The site on UPF0235 protein GXY28_01880 posed a problem of mixed chemistry. Its strands displayed leucine, valine and threonine side chains among arginines, with polar and charged loops alongside. A binder had to cover nonpolar surface while leaving the neighboring charges either paired or in water.

Target sequence: MWIRPEGDGTLLVCRIHPNARKDSIDGPRQDALSIHLNAPAVEGKANKALVQLLAKKMRIAKSKIAIRTGEKGKTKVLAVSGLAPREVAESLGLSLPPSRRDTPAE

Starting design, a 92-residue minibinder: SPSEREARRILRAYREQAEFIREAAKKKGVSEQDTENVVEMLRGIMREYLESRREDSFYFGLNVMLFALKQDLKFDEKELEKFREMWLAVLQ

Structure prediction before any mutation:
Amino acid sequence: MWIRPEGDGTLLVCRIHPNARKDSIDGPRQDALSIHLNAPAVEGKANKALVQLLAKKMRIAKSKIAIRTGEKGKTKVLAVSGLAPREVAESLGLSLPPSRRDTPAE
Amino acid sequence: SPSEREARRILRAYREQAEFIREAAKKKGVSEQDTENVVEMLRGIMREYLESRREDSFYFGLNVMLFALKQDLKFDEKELEKFREMWLAVLQ
Repeated sequence: MWIRPEGDGTLLVCRIHPNARKDSIDGPRQDALSIHLNAPAVEGKANKALVQLLAKKMRIAKSKIAIRTGEKGKTKVLAVSGLAPREVAESLGLSLPPSRRDTPAE
Repeated sequence: SPSEREARRILRAYREQAEFIREAAKKKGVSEQDTENVVEMLRGIMREYLESRREDSFYFGLNVMLFALKQDLKFDEKELEKFREMWLAVLQ
């Protein structure tokens, strides 16, 4: 589950691929949101680029996005304040995972 | 106190889990930096669980760790199952 509610906001599980030719939000892959960044994996530059990309896509201040854990690794948990999972998914052009009994397969 | 006893148990579990990760990663030839990045993630997740004591955070943390161990450290299914067992033992 790459996305879940937390308080009035959302937690995201992200897999980060730095040193890409361009930024892209690739979508969920094996329970994490795959993201490519045109930024080096050096001294927090990838982290800054990640927060900036997501804040721009969600149209929120960068201060509303924090890296909760995994700051130095390829897998990160991000906290987004003030947006519910549906709002986050919509702003990123993604579908929410279905609940256990809510939707047919599609 | 019961709260102190539980905190000590959780910290012991973290230390055992971190050691398991390091030994398994070393055997697989995974870099020390990649290994310690995942161990640092474990520390953060366990700290949040210790502070919140919420079951949903506990199971979310397990899923995050299993993903990172598989994708970042290339753990196989036997190693992942052992880690799952160690994680779930924290509730007992």

The binder met the site with helices 2 and 3. All structures and changes in binding described here came from computation, not measurement. Each candidate was made from the baseline, meaning the best design up to that point.

## Candidate 1: positions 41 and 68

In predicted binding, Met41→Phe + Ala68→Gln fell far short of the baseline. On helix 2, Phe41 kept methionine's contacts and also reached the target's Val77, while Gln68 on helix 3 stayed against target Thr75. However, binder Asn37 lost its hold on the target's Lys72 and Gly73, including a backbone hydrogen bond. The added bulk may have displaced the helices, though neither mutation could be blamed alone.

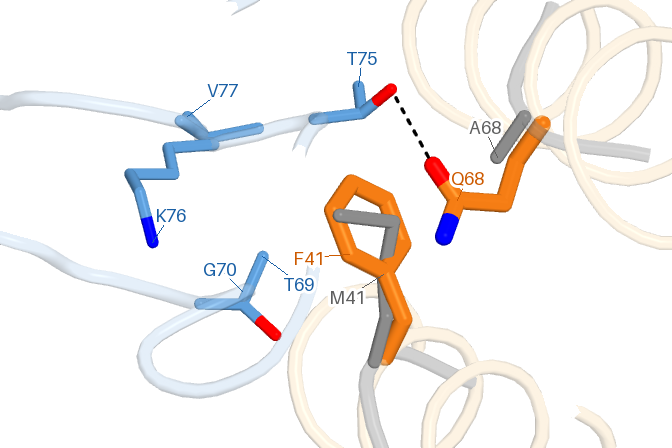
Met41→Phe + Ala68→Gln, with old side chains in gray, new ones in orange, and target residues including Thr69, Thr75 and Val77 in blue. These views use one predicted model apiece and draw its polar contacts as dashes; the text counts only contacts that most of the models share.

## Candidate 2: position 67

The Phe67→Trp variant was built from the baseline and was predicted to be much the weaker binder. This helix 3 position lay against the target's Arg15, Gln30, Asp31, Ala32 and Thr75. Tryptophan retained those neighbors and added a hydrogen bond to the Gln30 backbone, but binder Ala68 left Thr75, and binder Glu48 drew near the like-charged target Glu6. The larger ring probably disturbed the surrounding fit.

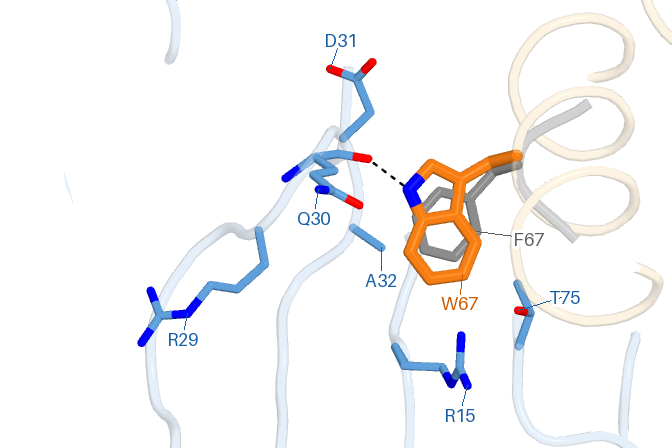
Phe67→Trp beside the target's Arg15, Gln30, Asp31 and Thr75.

## Candidate 3: position 48

The Glu48→Ile mutant was expected to bind more avidly than the baseline, and it became the new baseline. On helix 2, glutamate had formed a salt bridge with the target's Arg68. Isoleucine still rested against that arginine, while binder Glu51 took over the bridge; elsewhere, binder Phe67 lost touch with target Asp31. The arrangement plausibly suited both parts of arginine, offering a nonpolar neighbor for its stem and a carboxylate for its charged tip.

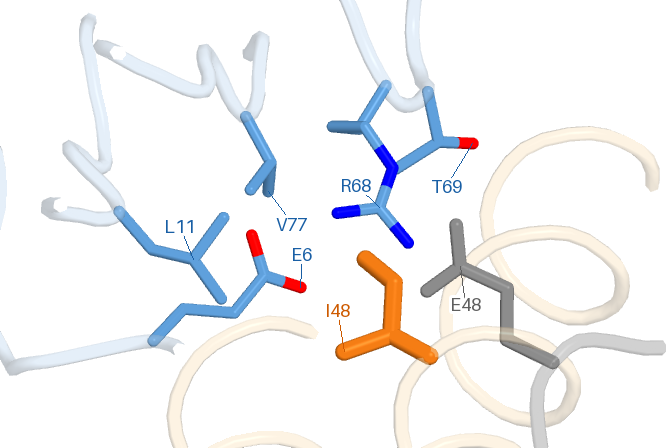
Glu48→Ile with the target's Glu6, Leu11 and Arg68.

## Candidate 4: position 45

The computed affinity of Ile45→Phe, set against the baseline, came out behind. Either side chain touched the target's Thr69 from helix 2. With phenylalanine, binder Met41 gained contact with target Gly70, but the salt bridge from binder Glu51 to target Arg68 disappeared. The ring found no new partner and may have shifted the helix enough to break that pairing.

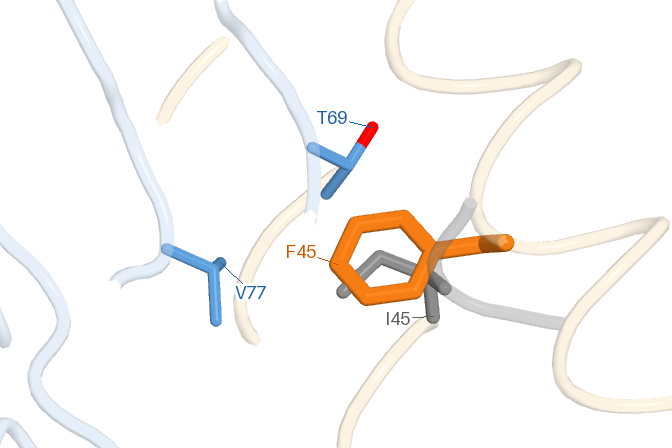
Ile45→Phe near the target's Thr69 and Val77.

## Candidate 5: position 60

Phe60→Tyr was strongly unfavorable for predicted binding. From helix 3, phenylalanine had covered the target's Arg4, Leu11, Val13 and Val77. Tyrosine lost Val77 and gained no hydrogen bond to the target. A hydroxyl is costly to remove from water without a partner, which could explain why such a small addition fared so poorly on this largely nonpolar patch.

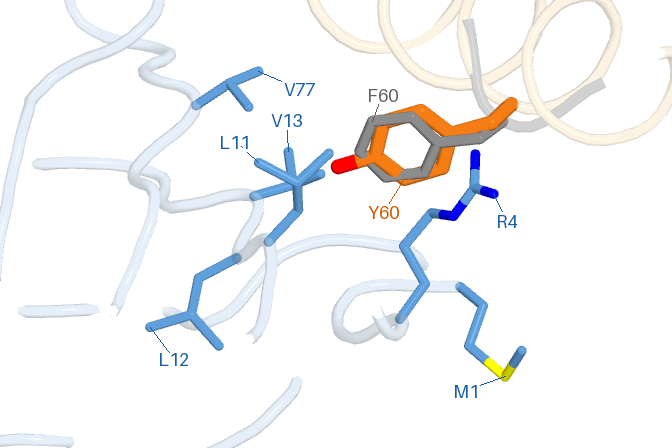
Phe60→Tyr with the target's Arg4, Leu11, Val13 and Val77.

## Candidate 6: position 67

Phe67→Trp, now in the design carrying Ile48, underperformed the baseline in modelled binding. The indole picked up the target's Asp31 but gave up Arg15 and Gln30. Binder Gln71 lost its hydrogen bond to Gln30, and binder Ala68 again separated from target Thr75. That recurring separation suggested that tryptophan was too large to let this part of helix 3 settle.

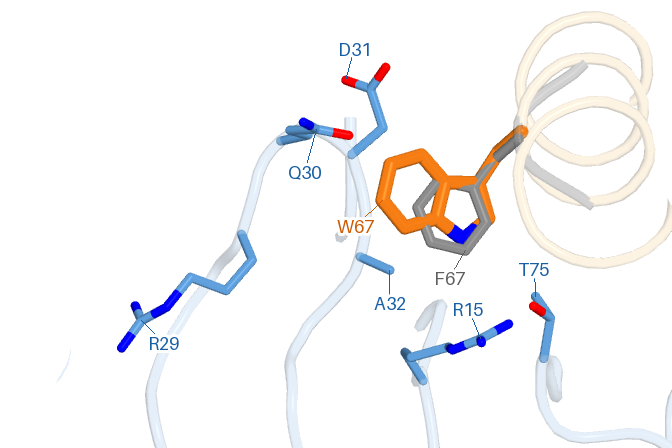
Phe67→Trp among the target's Arg15, Gln30, Asp31, Ala32 and Thr75.

## Candidate 7: position 56

The Asp56→Ala variant, made from the baseline, was predicted to be neither a stronger nor a weaker binder. Alanine removed a salt bridge between helix 3 and the target's Arg4, which it scarcely reached. Binder Arg54 also ceased to sit near Arg4, so relief of repulsion may have offset the lost attraction. The baseline kept Asp56.

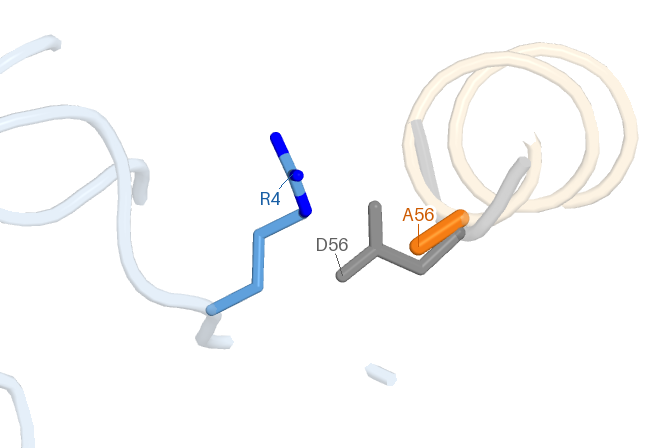
Asp56→Ala next to the target's Arg4.

## Candidate 8: positions 60 and 63

The Phe60→Trp + Asn63→His mutant was expected to bind more tightly than the baseline, and both helix 3 mutations were carried forward. Trp60 kept phenylalanine's partners, added the target's Leu12 and hydrogen-bonded to the backbone of target Met1. Asn63 had only grazed Met1, whereas His63 lay against Met1 and target Asp31 and hydrogen-bonded to their backbones. Binder Val64 lost contact with target Val77. Broader coverage with paired polar groups was a likely source of the gain, but this comparison could not divide the credit.

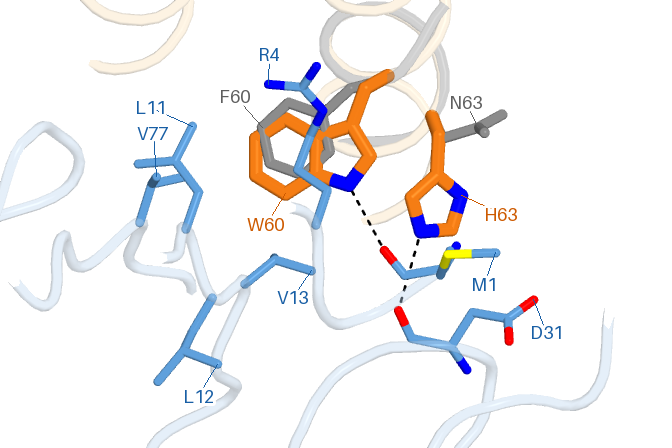
Phe60→Trp + Asn63→His with the target's Met1, Leu11, Leu12, Val13 and Asp31.

## Candidate 9: position 67

Against the new baseline, the predicted affinity of Phe67→Asn came out behind. Asparagine hydrogen-bonded to the backbone of the target's Gln30 but surrendered the ring's packing against Arg15, Gln30, Ala32 and Thr75. Binder His63 also lost its hydrogen bond to target Asp31. A small polar side chain apparently could not replace the surface that the ring had covered.

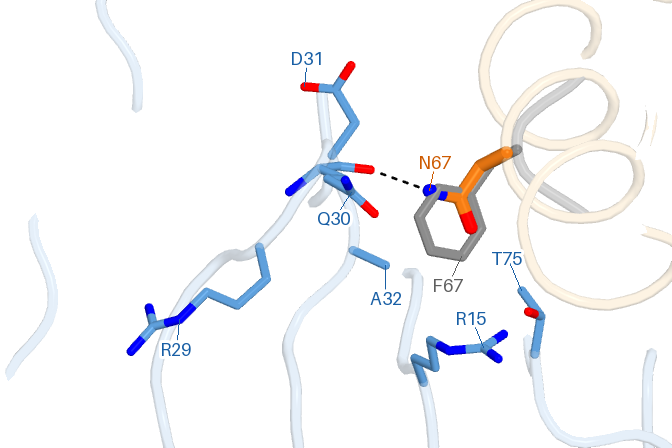
Phe67→Asn beside the target's Arg15, Gln30, Ala32 and Thr75.

## Candidate 10: position 60

Trp60→Lys was highly unfavorable for computed binding. Lysine touched only the target's Arg4, abandoning Leu11, Leu12, Val13, Val77 and the hydrogen bond to Met1. On helix 2, binder Ile45 also came away from target Thr69. The penalty probably reflected both lost nonpolar packing and a positive charge placed next to an arginine.

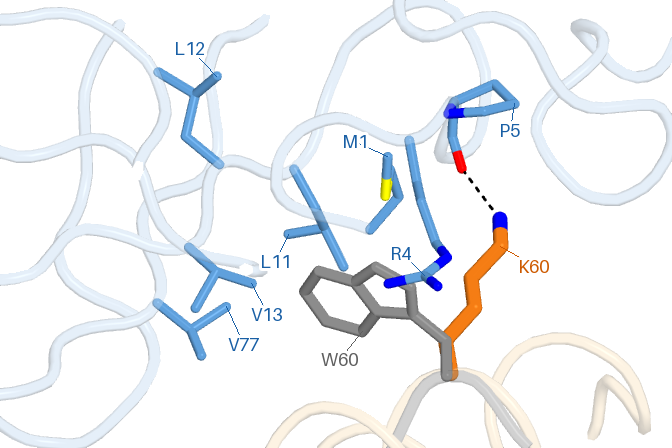
Trp60→Lys with the target's Met1, Arg4, Leu11, Val13 and Val77.

## Candidate 11: position 24

Predicted binding of the Ala24→Val variant paralleled the baseline. The position lay on helix 1, where neither alanine nor valine made lasting contact with the target, so the extra methyl groups presumably had nothing to offer the interface. The mutation was not retained.

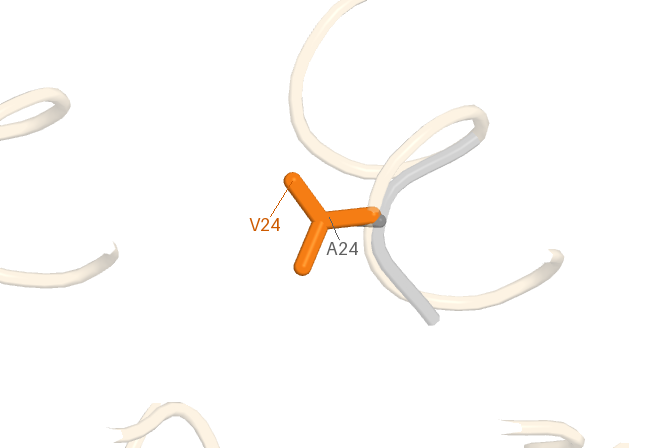
Ala24→Val, with no target residue near enough to be drawn.

## Candidate 12: position 41

The Met41→Leu variant was derived from the baseline and was modelled as an equally strong binder. Leucine remained against the target's Thr69 and Thr75, but contact with Lys76 and the backbone hydrogen bond to Thr69 dropped out. An aliphatic side chain over the threonines seemed sufficient here. Met41 stayed in the baseline.

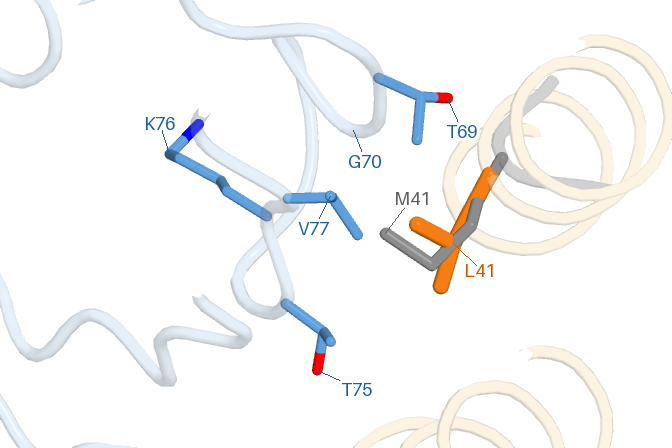
Met41→Leu near the target's Thr69, Thr75 and Lys76.

## Candidate 13: positions 57 and 67

The Ser57→Leu + Phe67→Asn mutant was expected to bind less avidly than the baseline. On helix 3, Leu57 settled against the target's Arg4, which serine had hardly reached. Asn67 again exchanged ring packing for a hydrogen bond to the target's Gln30 backbone, and binder Ala68 left target Thr75. Since Phe67→Asn had been detrimental alone, it probably drove this loss, which Leu57 did not rescue.

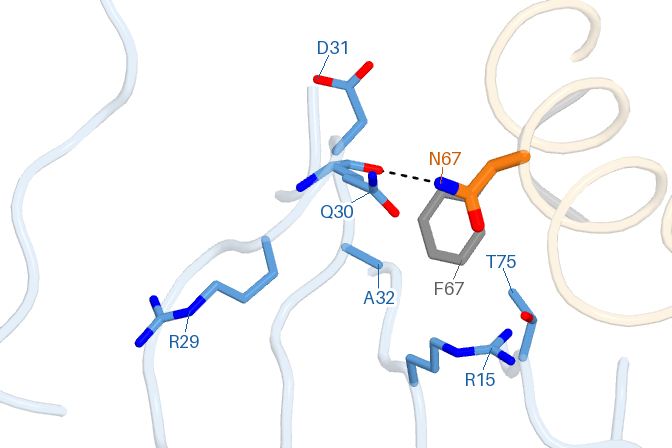
The Phe67→Asn mutation with the target's Arg15, Gln30, Ala32 and Thr75.

## Candidate 14: position 67

The computed affinity of Phe67→Tyr came out even with the baseline. Tyrosine preserved packing against the target's Arg15, Ala32 and Thr75, though not Gln30, and binder His63 lost its hydrogen bond to target Asp31. The more polar surroundings may have accommodated a hydroxyl more easily than those of binder position 60. Phe67 was kept.

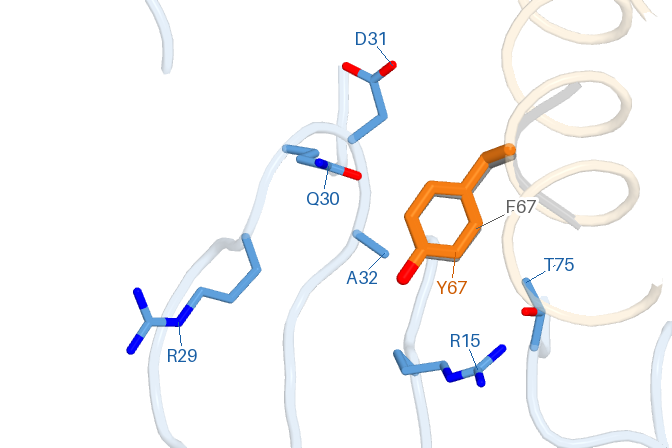
Phe67→Tyr among the target's Arg15, Gln30, Ala32 and Thr75.

## Candidate 15: position 51

Glu51→Gln had no appreciable effect on predicted binding. On helix 2, the salt bridge to the target's Arg68 became a hydrogen bond, and the binder no longer held this negative charge near target Glu6. Weaker attraction and reduced repulsion may have balanced. The baseline retained Glu51.

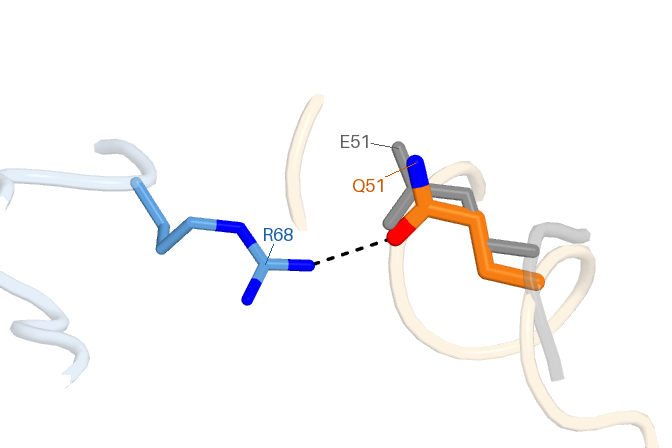
Glu51→Gln next to the target's Arg68.

## Candidate 16: positions 41 and 60

In modelled binding, Met41→Leu + Trp60→Phe matched the baseline and was not adopted. Leu41 again covered the target's Thr69 and Thr75. Phe60 lost target Leu12 and the Met1 hydrogen bond but held the rest of its patch, while binder Val64 regained target Val77. Because Met41→Leu alone had been neutral, phenylalanine appeared about as serviceable as tryptophan. That pointed to His63 as the likelier source of the gain in candidate 8, although Asn63→His was never tried alone.

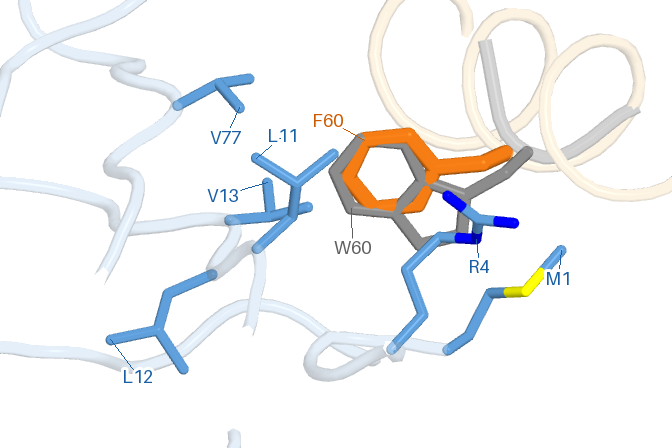
The Trp60→Phe mutation with the target's Met1, Arg4, Leu11, Val13 and Val77.

## The resulting design

The best design was candidate 8, carrying Glu48→Ile + Phe60→Trp + Asn63→His. It was predicted to bind far better than the starting design, and its interface was modelled with confidence.

Final sequence: SPSEREARRILRAYREQAEFIREAAKKKGVSEQDTENVVEMLRGIMRIYLESRREDSFYWGLHVMLFALKQDLKFDEKELEKFREMWLAVLQ

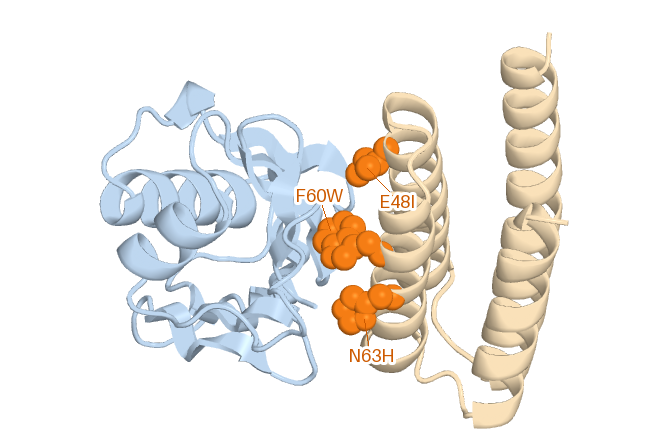
The whole final complex, with the target in pale blue, the binder in pale orange, and side chains that differ from the start as orange spheres.

The predictions favored an interface anchored by aromatic rings at binder positions 60 and 67. Position 60 suited phenylalanine or tryptophan over the target's Leu11, Val13 and Val77. Position 67 suited a single ring, phenylalanine or tyrosine, against the target's Arg15, Ala32 and Thr75. Between them, His63 appeared useful for reaching the target backbone at Met1 and Asp31.

On helix 2, the predictions favored methionine or leucine at 41, isoleucine over phenylalanine at 45, and isoleucine at 48 beside the target's Arg68, with glutamate or glutamine at 51 as that arginine's polar partner. The charges at binder positions 51 and 56 were each dispensable. Binder Asn37, Gln71 and Asp72 supplied further polar contacts, but their importance went untested.

The substitutions to avoid, by these predictions, were tyrosine or lysine at 60, tryptophan or asparagine at 67, phenylalanine at 45, and the combination of Phe41 with Gln68. Overall, the models favored nonpolar side chains sized to their patch of the target, and a new hydrogen bond did not make up for lost packing.